Target, a RiboL-PSP-HEPN domain-containing protein from Rhodobacterales: MFSVTIVATYESIIKETLIEYAGRFHSKYQSHVEGDFSKMNARISLDNLKAYSIQFGLAPWRDADAPRNATTFHKVLHLDRPIIERRFRKDLAASYGNLFRWRNDYAHERTASTTFGEVYESHRVGQYVIRAFVKAFEQG

Starting minibinder: MSSSLEKRLYEAIIKFAEKNGLSETEAGPLFHFVRILAEEDMTVDELVKQVAEFLKNTSKVEFLERLLKLLKEVAKQ

Folding the sequences together gives this model.
Amino acid sequence: MFSVTIVATYESIIKETLIEYAGRFHSKYQSHVEGDFSKMNARISLDNLKAYSIQFGLAPWRDADAPRNATTFHKVLHLDRPIIERRFRKDLAASYGNLFRWRNDYAHERTASTTFGEVYESHRVGQYVIRAFVKAFEQG
Amino acid sequence: MSSSLEKRLYEAIIKFAEKNGLSETEAGPLFHFVRILAEEDMTVDELVKQVAEFLKNTSKVEFLERLLKLLKEVAKQ
Repeated sequence: MFSVTIVATYESIIKETLIEYAGRFHSKYQSHVEGDFSKMNARISLDNLKAYSIQFGLAPWRDADAPRNATTFHKVLHLDRPIIERRFRKDLAASYGNLFRWRNDYAHERTASTTFGEVYESHRVGQYVIRAFVKAFEQG
Repeated sequence: MSSSLEKRLYEAIIKFAEKNGLSETEAGPLFHFVRILAEEDMTVDELVKQVAEFLKNTSKVEFLERLLKLLKEVAKQ
């Protein structure tokens, strides 16, 4: 249950970030993005977040300039990751991924496969994936 | 609109963005928006109007007239 609430909050933040970003440019663009999320749950794995960054143009659109043009989620996360992992002594990607595994376990079996304390600690670290995504789209 | 026209318009917008110094954060959303528009059953005049509205919210408003002229010329080919 606790992991379900955390993941749902993360999904809402990602969705709102993308909708708001599109709306900075054009109301029809914003409406299209809203429509995409009205019919399906947002998927927010690390791979999904990278794909959104590419889809919404926060990735190099010229191969030769890829490293110079990285104002994407990837660059922000790369800068933040060592700081967060040192502070919490936990793997950032694993902490983020565990929340989805535990959410999926609960949804399938209606029972917790981990403790409240472990979920809370993984959220303390994993939230920084979400923060990096929001920061990347705010800088654009 | 036809896939051939869509491709030519898309390529023209890319080249225009590169030539006129649109930032990657401005050019990226423009590409995404044009791709969305290209999937709709939209006339060239409607496409041009939508792109014009998009560009009013970018730092490159002064290039708007040149881009619109270019898109209309590509569409006539």

All structures and binding outcomes here are computational predictions, and none has been measured.

## Variant 1

What happens when the starting binder takes A17G in helix 1, with G28D and F33Q in helix 2?

Result: Predicted affinity is lower, and the starting design remains the template. Binder A17 rests against target W61, G28 grazes target F56 and G57, and F33 packs against target H26, K28 and Y29. The variant has no reliable docking position. Lost nonpolar contact or crowding by aspartate could be responsible.

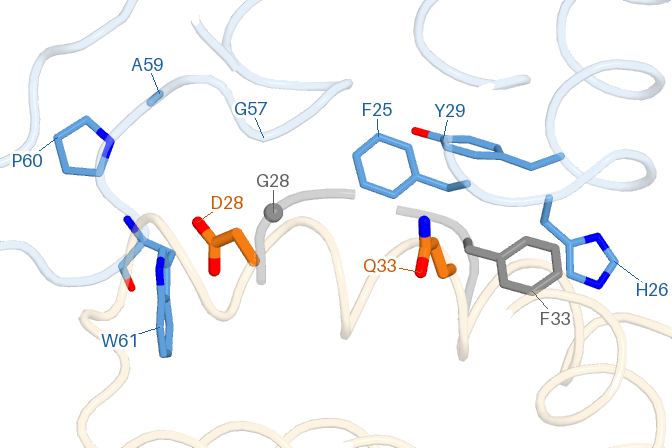
F33Q and G28D are overlaid on the earlier pose near target F25, H26, Y29, G57 and W61, with old side chains gray, new ones orange and target residues blue. Dashes in these pictures mark polar contacts in a single prediction; the description keeps to bonds found in a majority of the models.

## Variant 2

What does A17M do on its own?

Result: Predicted binding is essentially unchanged, so the template stays. Methionine touches target W61 as alanine does, while binder E24 loses its packing there. The longer side chain seems to offer no net advantage.

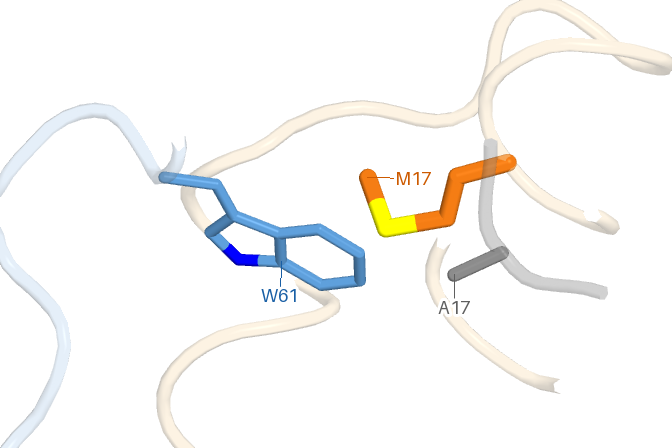
A17M is shown beside target W61.

## Variant 3

How do Y10R and E18D, both in helix 1, affect the binder?

Result: The pair is predicted to improve binding and becomes the template. Y10 has no steady contact, whereas arginine hydrogen-bonds to the backbone of target W61 and packs against target R62 and A64. E18 only packs against target R62, but D18 forms a salt bridge with it. Either new polar contact could explain the gain.

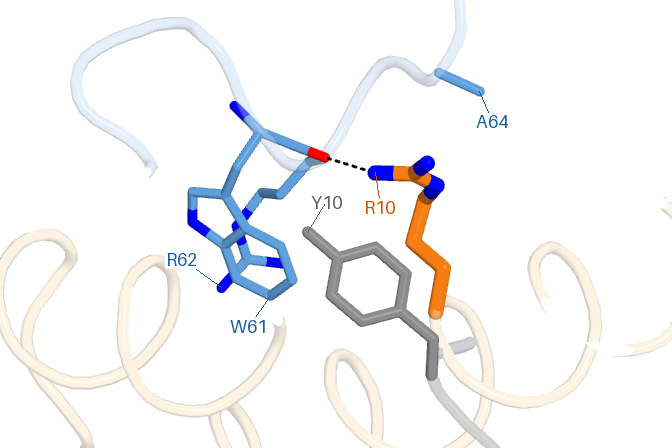
Y10R is shown near target W61, R62 and A64, with the old binder overlaid on the new pose.

## Variant 4

What is the effect of T25H in helix 2?

Result: The calculation favors it, and it is carried forward. Histidine, like threonine, touches G140 at the target's C-terminus. The new contact is elsewhere, a hydrogen bond from binder R35 to the backbone of target Q55, so the benefit may be indirect.

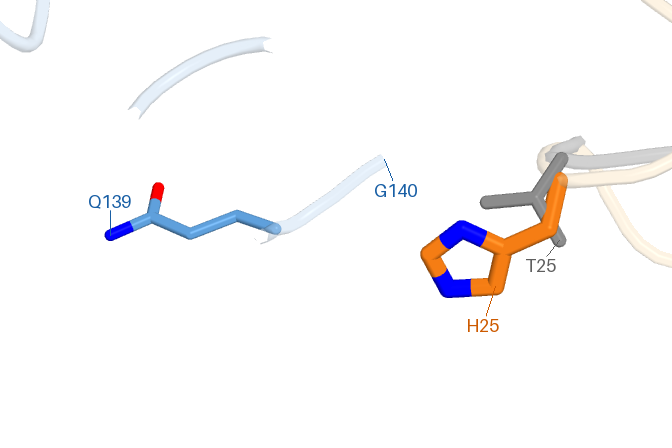
T25H is shown with target Q139 and G140.

## Variant 5

What follows from reversing a helix 2 charge with E24R?

Result: The variant is predicted to bind far worse and is dropped. In the template, E24 hydrogen-bonds to target W61 and forms a salt bridge with target R62. With arginine, no dependable complex emerges, plausibly because attraction to R62 becomes repulsion.

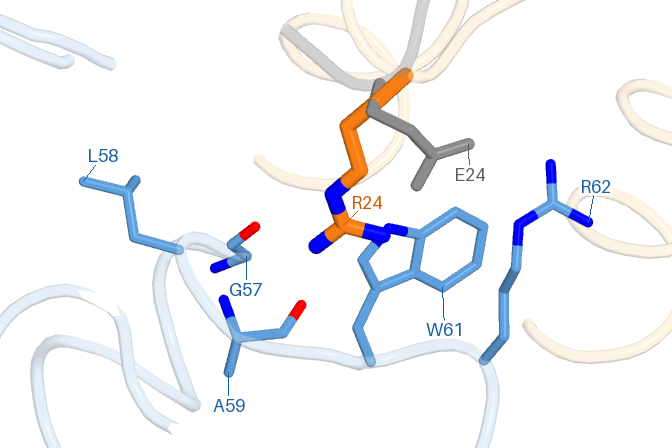
E24R is overlaid on the earlier pose near target A59, W61 and R62.

## Variant 6

How does the binder fare with E26G and I36L in helix 2?

Result: Predicted affinity falls sharply, and the template is unchanged. Binder E26 only brushes target F25, while I36 packs against target Y29 and H32. The variant's placement is uncertain. Glycine may loosen the helix, or leucine's different branching may fit poorly.

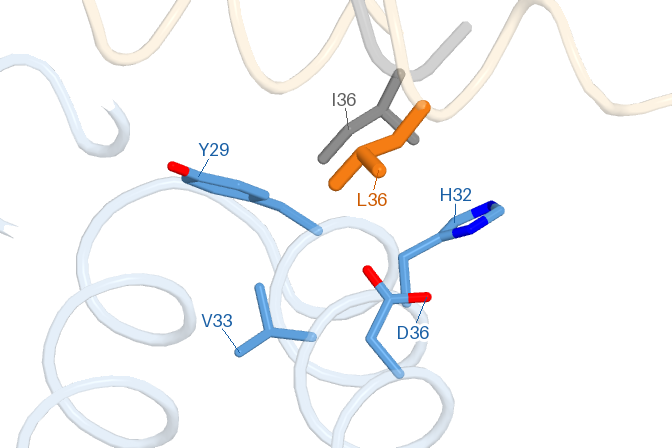
I36L is shown with target Y29, H32, V33 and D36.

## Variant 7

What do E24I, F33I and I36E do together?

Result: They are strongly disfavored by the calculation, and none is kept. Isoleucine cannot make E24's polar bonds to target W61 and R62. F33I removes the ring lying against target H26, K28 and Y29, and I36E puts a charge where a nonpolar side chain meets target Y29 and H32. Any of these could explain why no convincing complex forms.

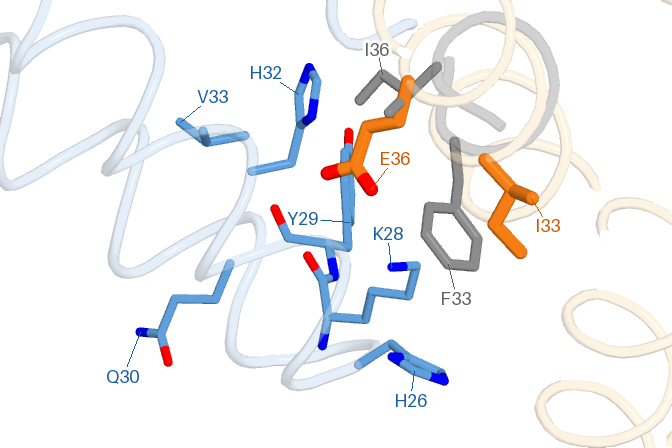
F33I and I36E are overlaid on the earlier pose near target H26, K28, Y29 and H32.

## Variant 8

What changes with Q50Y in helix 3?

Result: The binder is predicted to bind better, making this the new template. Glutamine hydrogen-bonds to target H26, whereas tyrosine packs against both H26 and K28 of the target. A broad ring against the histidine and the lysine's hydrocarbon stem seems to outweigh the lost bond. Binder N57 also picks up a hydrogen bond to the backbone of target F25.

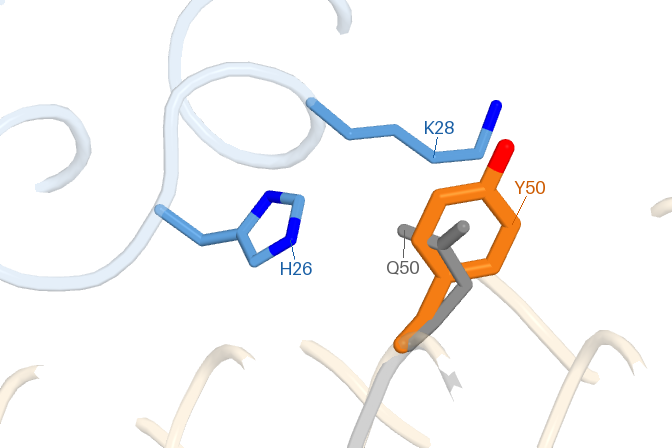
Q50Y is shown against target H26 and K28.

## Variant 9

What does H25S do to the complex?

Result: The prediction hardly moves, and the template keeps H25. By now this histidine only skims target Y21, F25, Q139 and G140, and serine skims the same residues except Q139. The earlier gain at this position therefore seems not to depend on a ring.

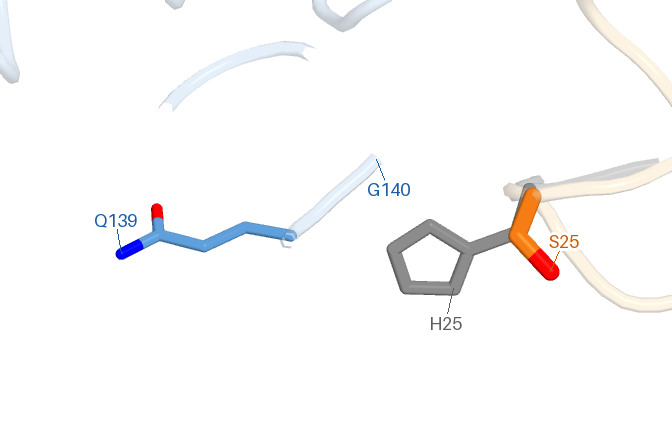
H25S is shown near target Q139 and G140.

## Variant 10

How does shortening an acidic side chain with E24D play out?

Result: Predicted affinity is about the same, so E24 stays. Aspartate gives up the hydrogen bond and packing with target W61 but keeps the salt bridge to target R62. Charge appears to matter more here than length.

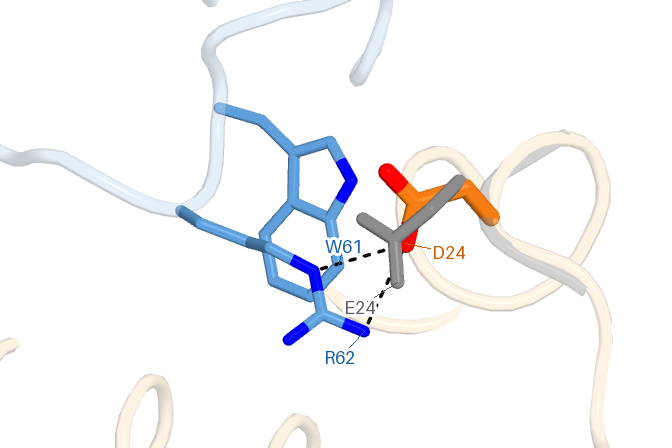
E24D is shown with target W61 and R62.

## Variant 11

What comes of pairing P29A with E39R in helix 2?

Result: The pair is predicted to impair binding and is set aside. Proline packs against target Y21 and F25, and alanine retains only F25. R39 forms a salt bridge with target D36, where E39 has no steady contact. A new salt bridge thus does not guarantee a predicted gain, though neither mutation can be singled out.

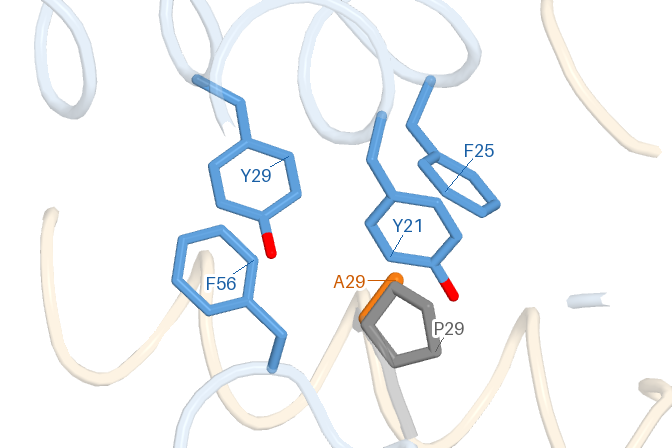
P29A is shown near target Y21, F25, Y29 and F56.

## Variant 12

What does D41G do in the loop after helix 2?

Result: Predicted affinity is much lower, and D41 is retained. Neither residue has a steady target contact, yet the binder shifts on the target. Its R10 stops packing against target W61 and R62, and E24 trades a side-chain hydrogen bond with W61 for a backbone one. The aspartate may help shape the loop that positions the helices.

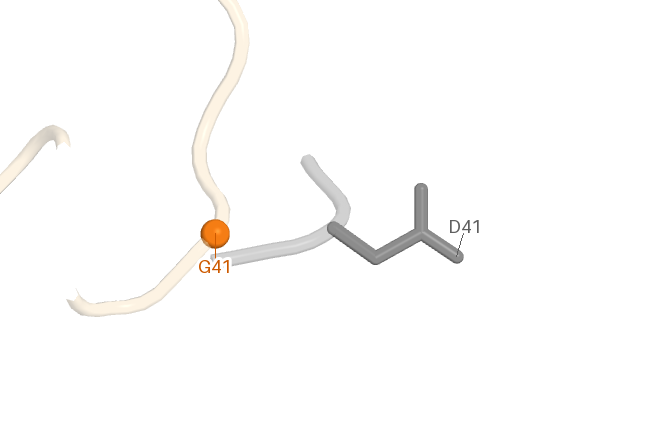
D41G is shown with the old binder overlaid on the new pose and no target residue close enough to draw.

## Variant 13

What happens with F33G alone?

Result: It is predicted to impair binding severely, so the template stands. Glycine removes the ring that packs against target H26, K28 and Y29, and no trustworthy binding arrangement remains. Glycine may also weaken helix 2, but glutamine and isoleucine appear here in disfavored variants too, which suggests the ring itself matters.

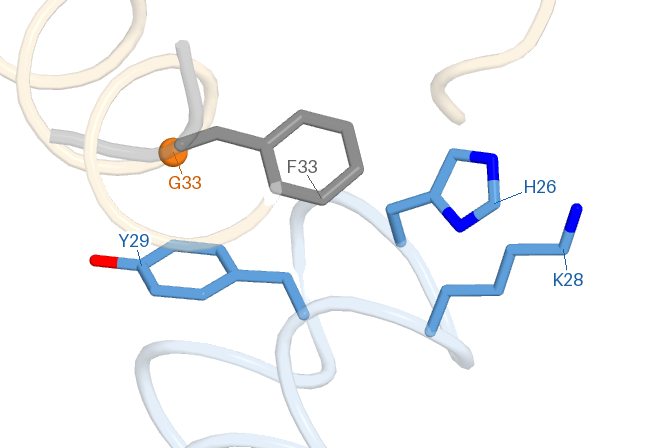
F33G is shown with target H26, K28 and Y29.

## Variant 14

How do E24V, P29F and H32T act in combination?

Result: The calculation heavily disfavors them, and they are discarded. Valine lacks E24's charge for target R62, and phenylalanine adds bulk where P29 meets target Y21 and F25. Threonine may be too short to replace binder H32, which hydrogen-bonds to target Y29 and packs against Y29, Q55 and F56. With no reliable docking to inspect, the cause stays open.

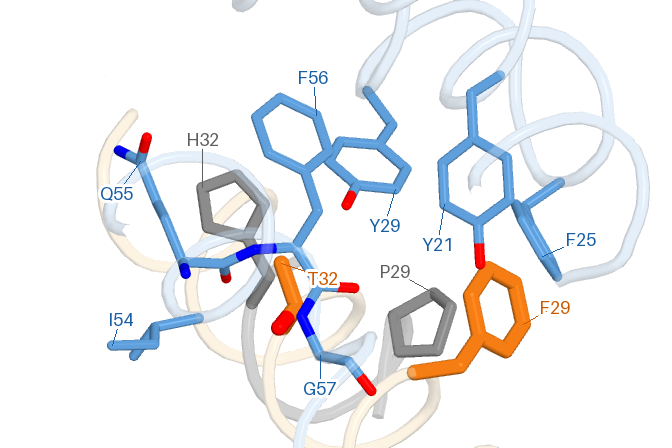
H32T and P29F are overlaid on the earlier pose near target Y21, F25, Y29, Q55 and F56.

## Variant 15

What about E24D, E26I and P29A together?

Result: Predicted affinity is higher, and all three enter the template. D24 keeps the salt bridge to target R62 and hydrogen-bonds to target W61, now through the backbone as well. I26 packs against target F25, where E26 has no steady contact, and A29 keeps F25 while losing target Y21.

E24D is neutral alone and P29A also occurs in a disfavored pair. The added nonpolar contact from I26 is therefore a plausible contributor, although no variant isolates it.

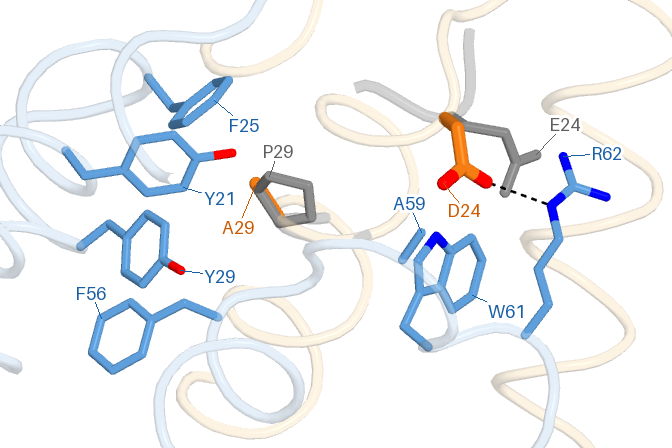
E24D and P29A are shown with target Y21, F25, W61 and R62.

## Variant 16

What is the effect of V61G in helix 4?

Result: The calculation shows no clear preference, and the template keeps V61. Neither residue steadily touches the target, which may explain the tolerance. Binder H32 loses a hydrogen bond to the backbone of target Q55 without evident cost.

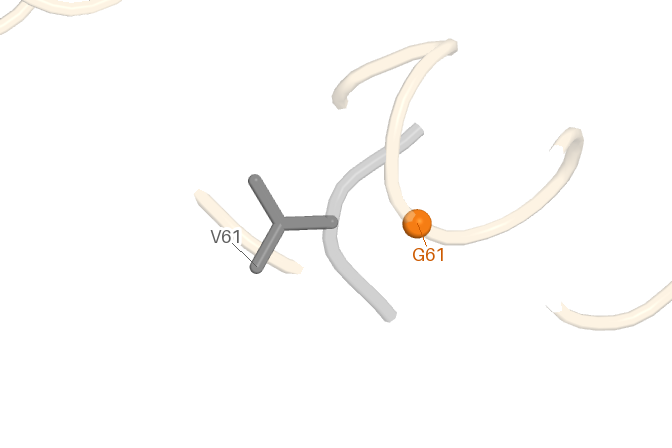
V61G is shown with no target residue close enough to draw.

## Variant 17

How does the binder respond to A27K and F31E in helix 2, with Y50H in helix 3?

Result: It is predicted to bind worse, and the template holds. A27 and F31 both pack against target W61, but their charged replacements make no steady contact. Binder R10 also loses its hold on target W61 and R62. H50 still packs against target H26 and K28, so lost nonpolar cover around the tryptophan is the likelier cause.

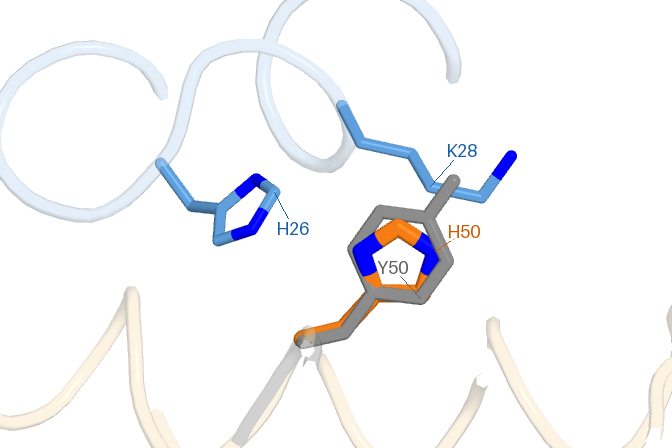
Y50H is shown against target H26 and K28.

## Variant 18

What do I14V, A29I and E53L do, one in each of helices 1 to 3?

Result: Predicted affinity drops steeply, and none is adopted. Valine shortens a side chain that packs against target W61 and R62, isoleucine adds bulk beside target F25, and leucine cannot make E53's hydrogen bond to target H26. The variant cannot be placed with confidence, and any of these changes might be why.

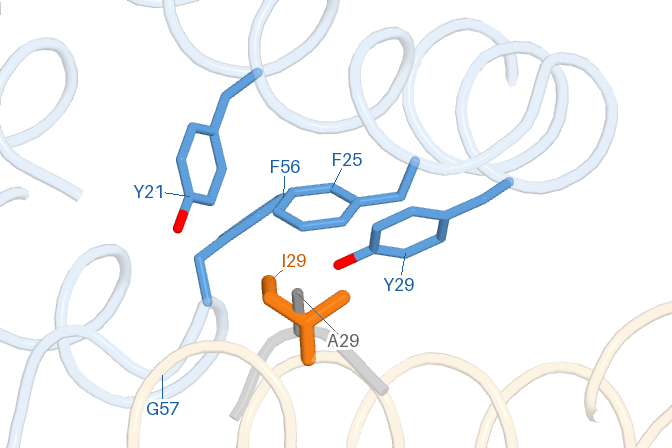
A29I is shown near target Y21, F25, Y29, F56 and G57.

## Variant 19

What follows from K15R in helix 1 and A75L in helix 4?

Result: The pair is predicted to improve binding and becomes the template. Neither position steadily contacts the target before or after. Binder I13 even loses its packing on target W61, as F54 does on target Y29, so the contacts do not explain the gain.

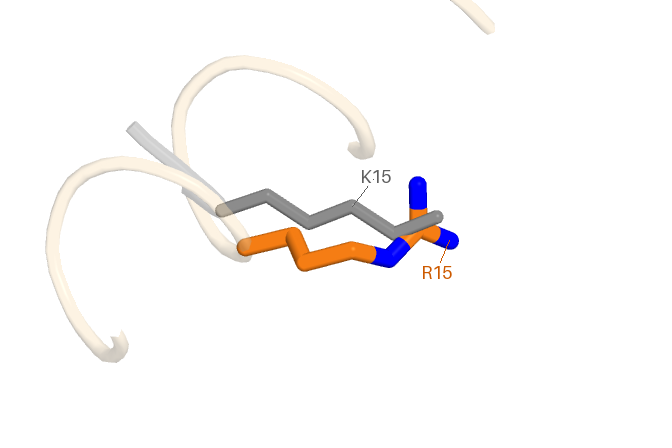
K15R is shown with no target residue close enough to draw.

## What does this target want from a binder?

Variant 19 is the best design overall, predicted to bind far better than the start through a confidently modelled interface. It carries Y10R, K15R, E18D, E24D, T25H, E26I, P29A, Q50Y and A75L.

Final sequence: MSSSLEKRLREAIIRFADKNGLSDHIAGALFHFVRILAEEDMTVDELVKYVAEFLKNTSKVEFLERLLKLLKEVLKQ

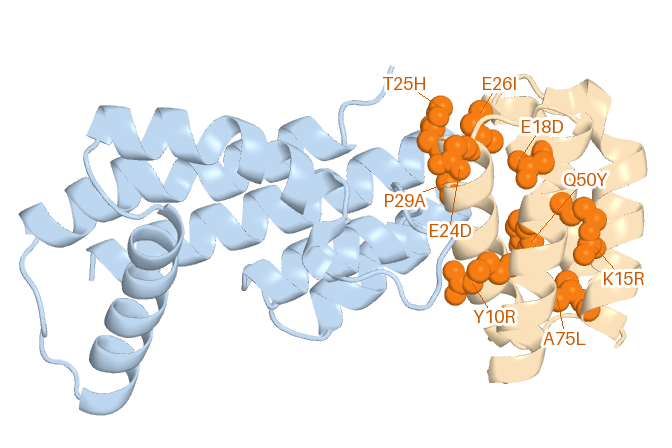
The whole final complex is shown with the target pale blue, the binder pale orange and side chains that differ from the start as orange spheres.

At the target's W61 and R62 loop, the predictions favor nonpolar cover for the tryptophan, from binder I14, A27 and F31, and acidic partners for the arginine, at binder positions 18 and 24. Either acid serves at 24. Binder R10 adds a hydrogen bond to the loop's backbone.

Along the target's stretch from F25 to H32, they favor ring and nonpolar packing from binder F33, I36, Y50 and F54, with a compact alanine or proline at 29. Polar contacts complete the interface: binder H32 with target Y29, R35 with the backbone of target Q55, E40 with target K28, E53 with target H26, and N57 with the backbone of target F25.

The clearest changes to avoid, each strongly disfavored alone, are arginine at binder position 24 and glycine at 33 or 41. Charges at 27, 31 or 36 and bulky residues at 29 also look unfavorable in the predictions, but that evidence comes only from combined mutations.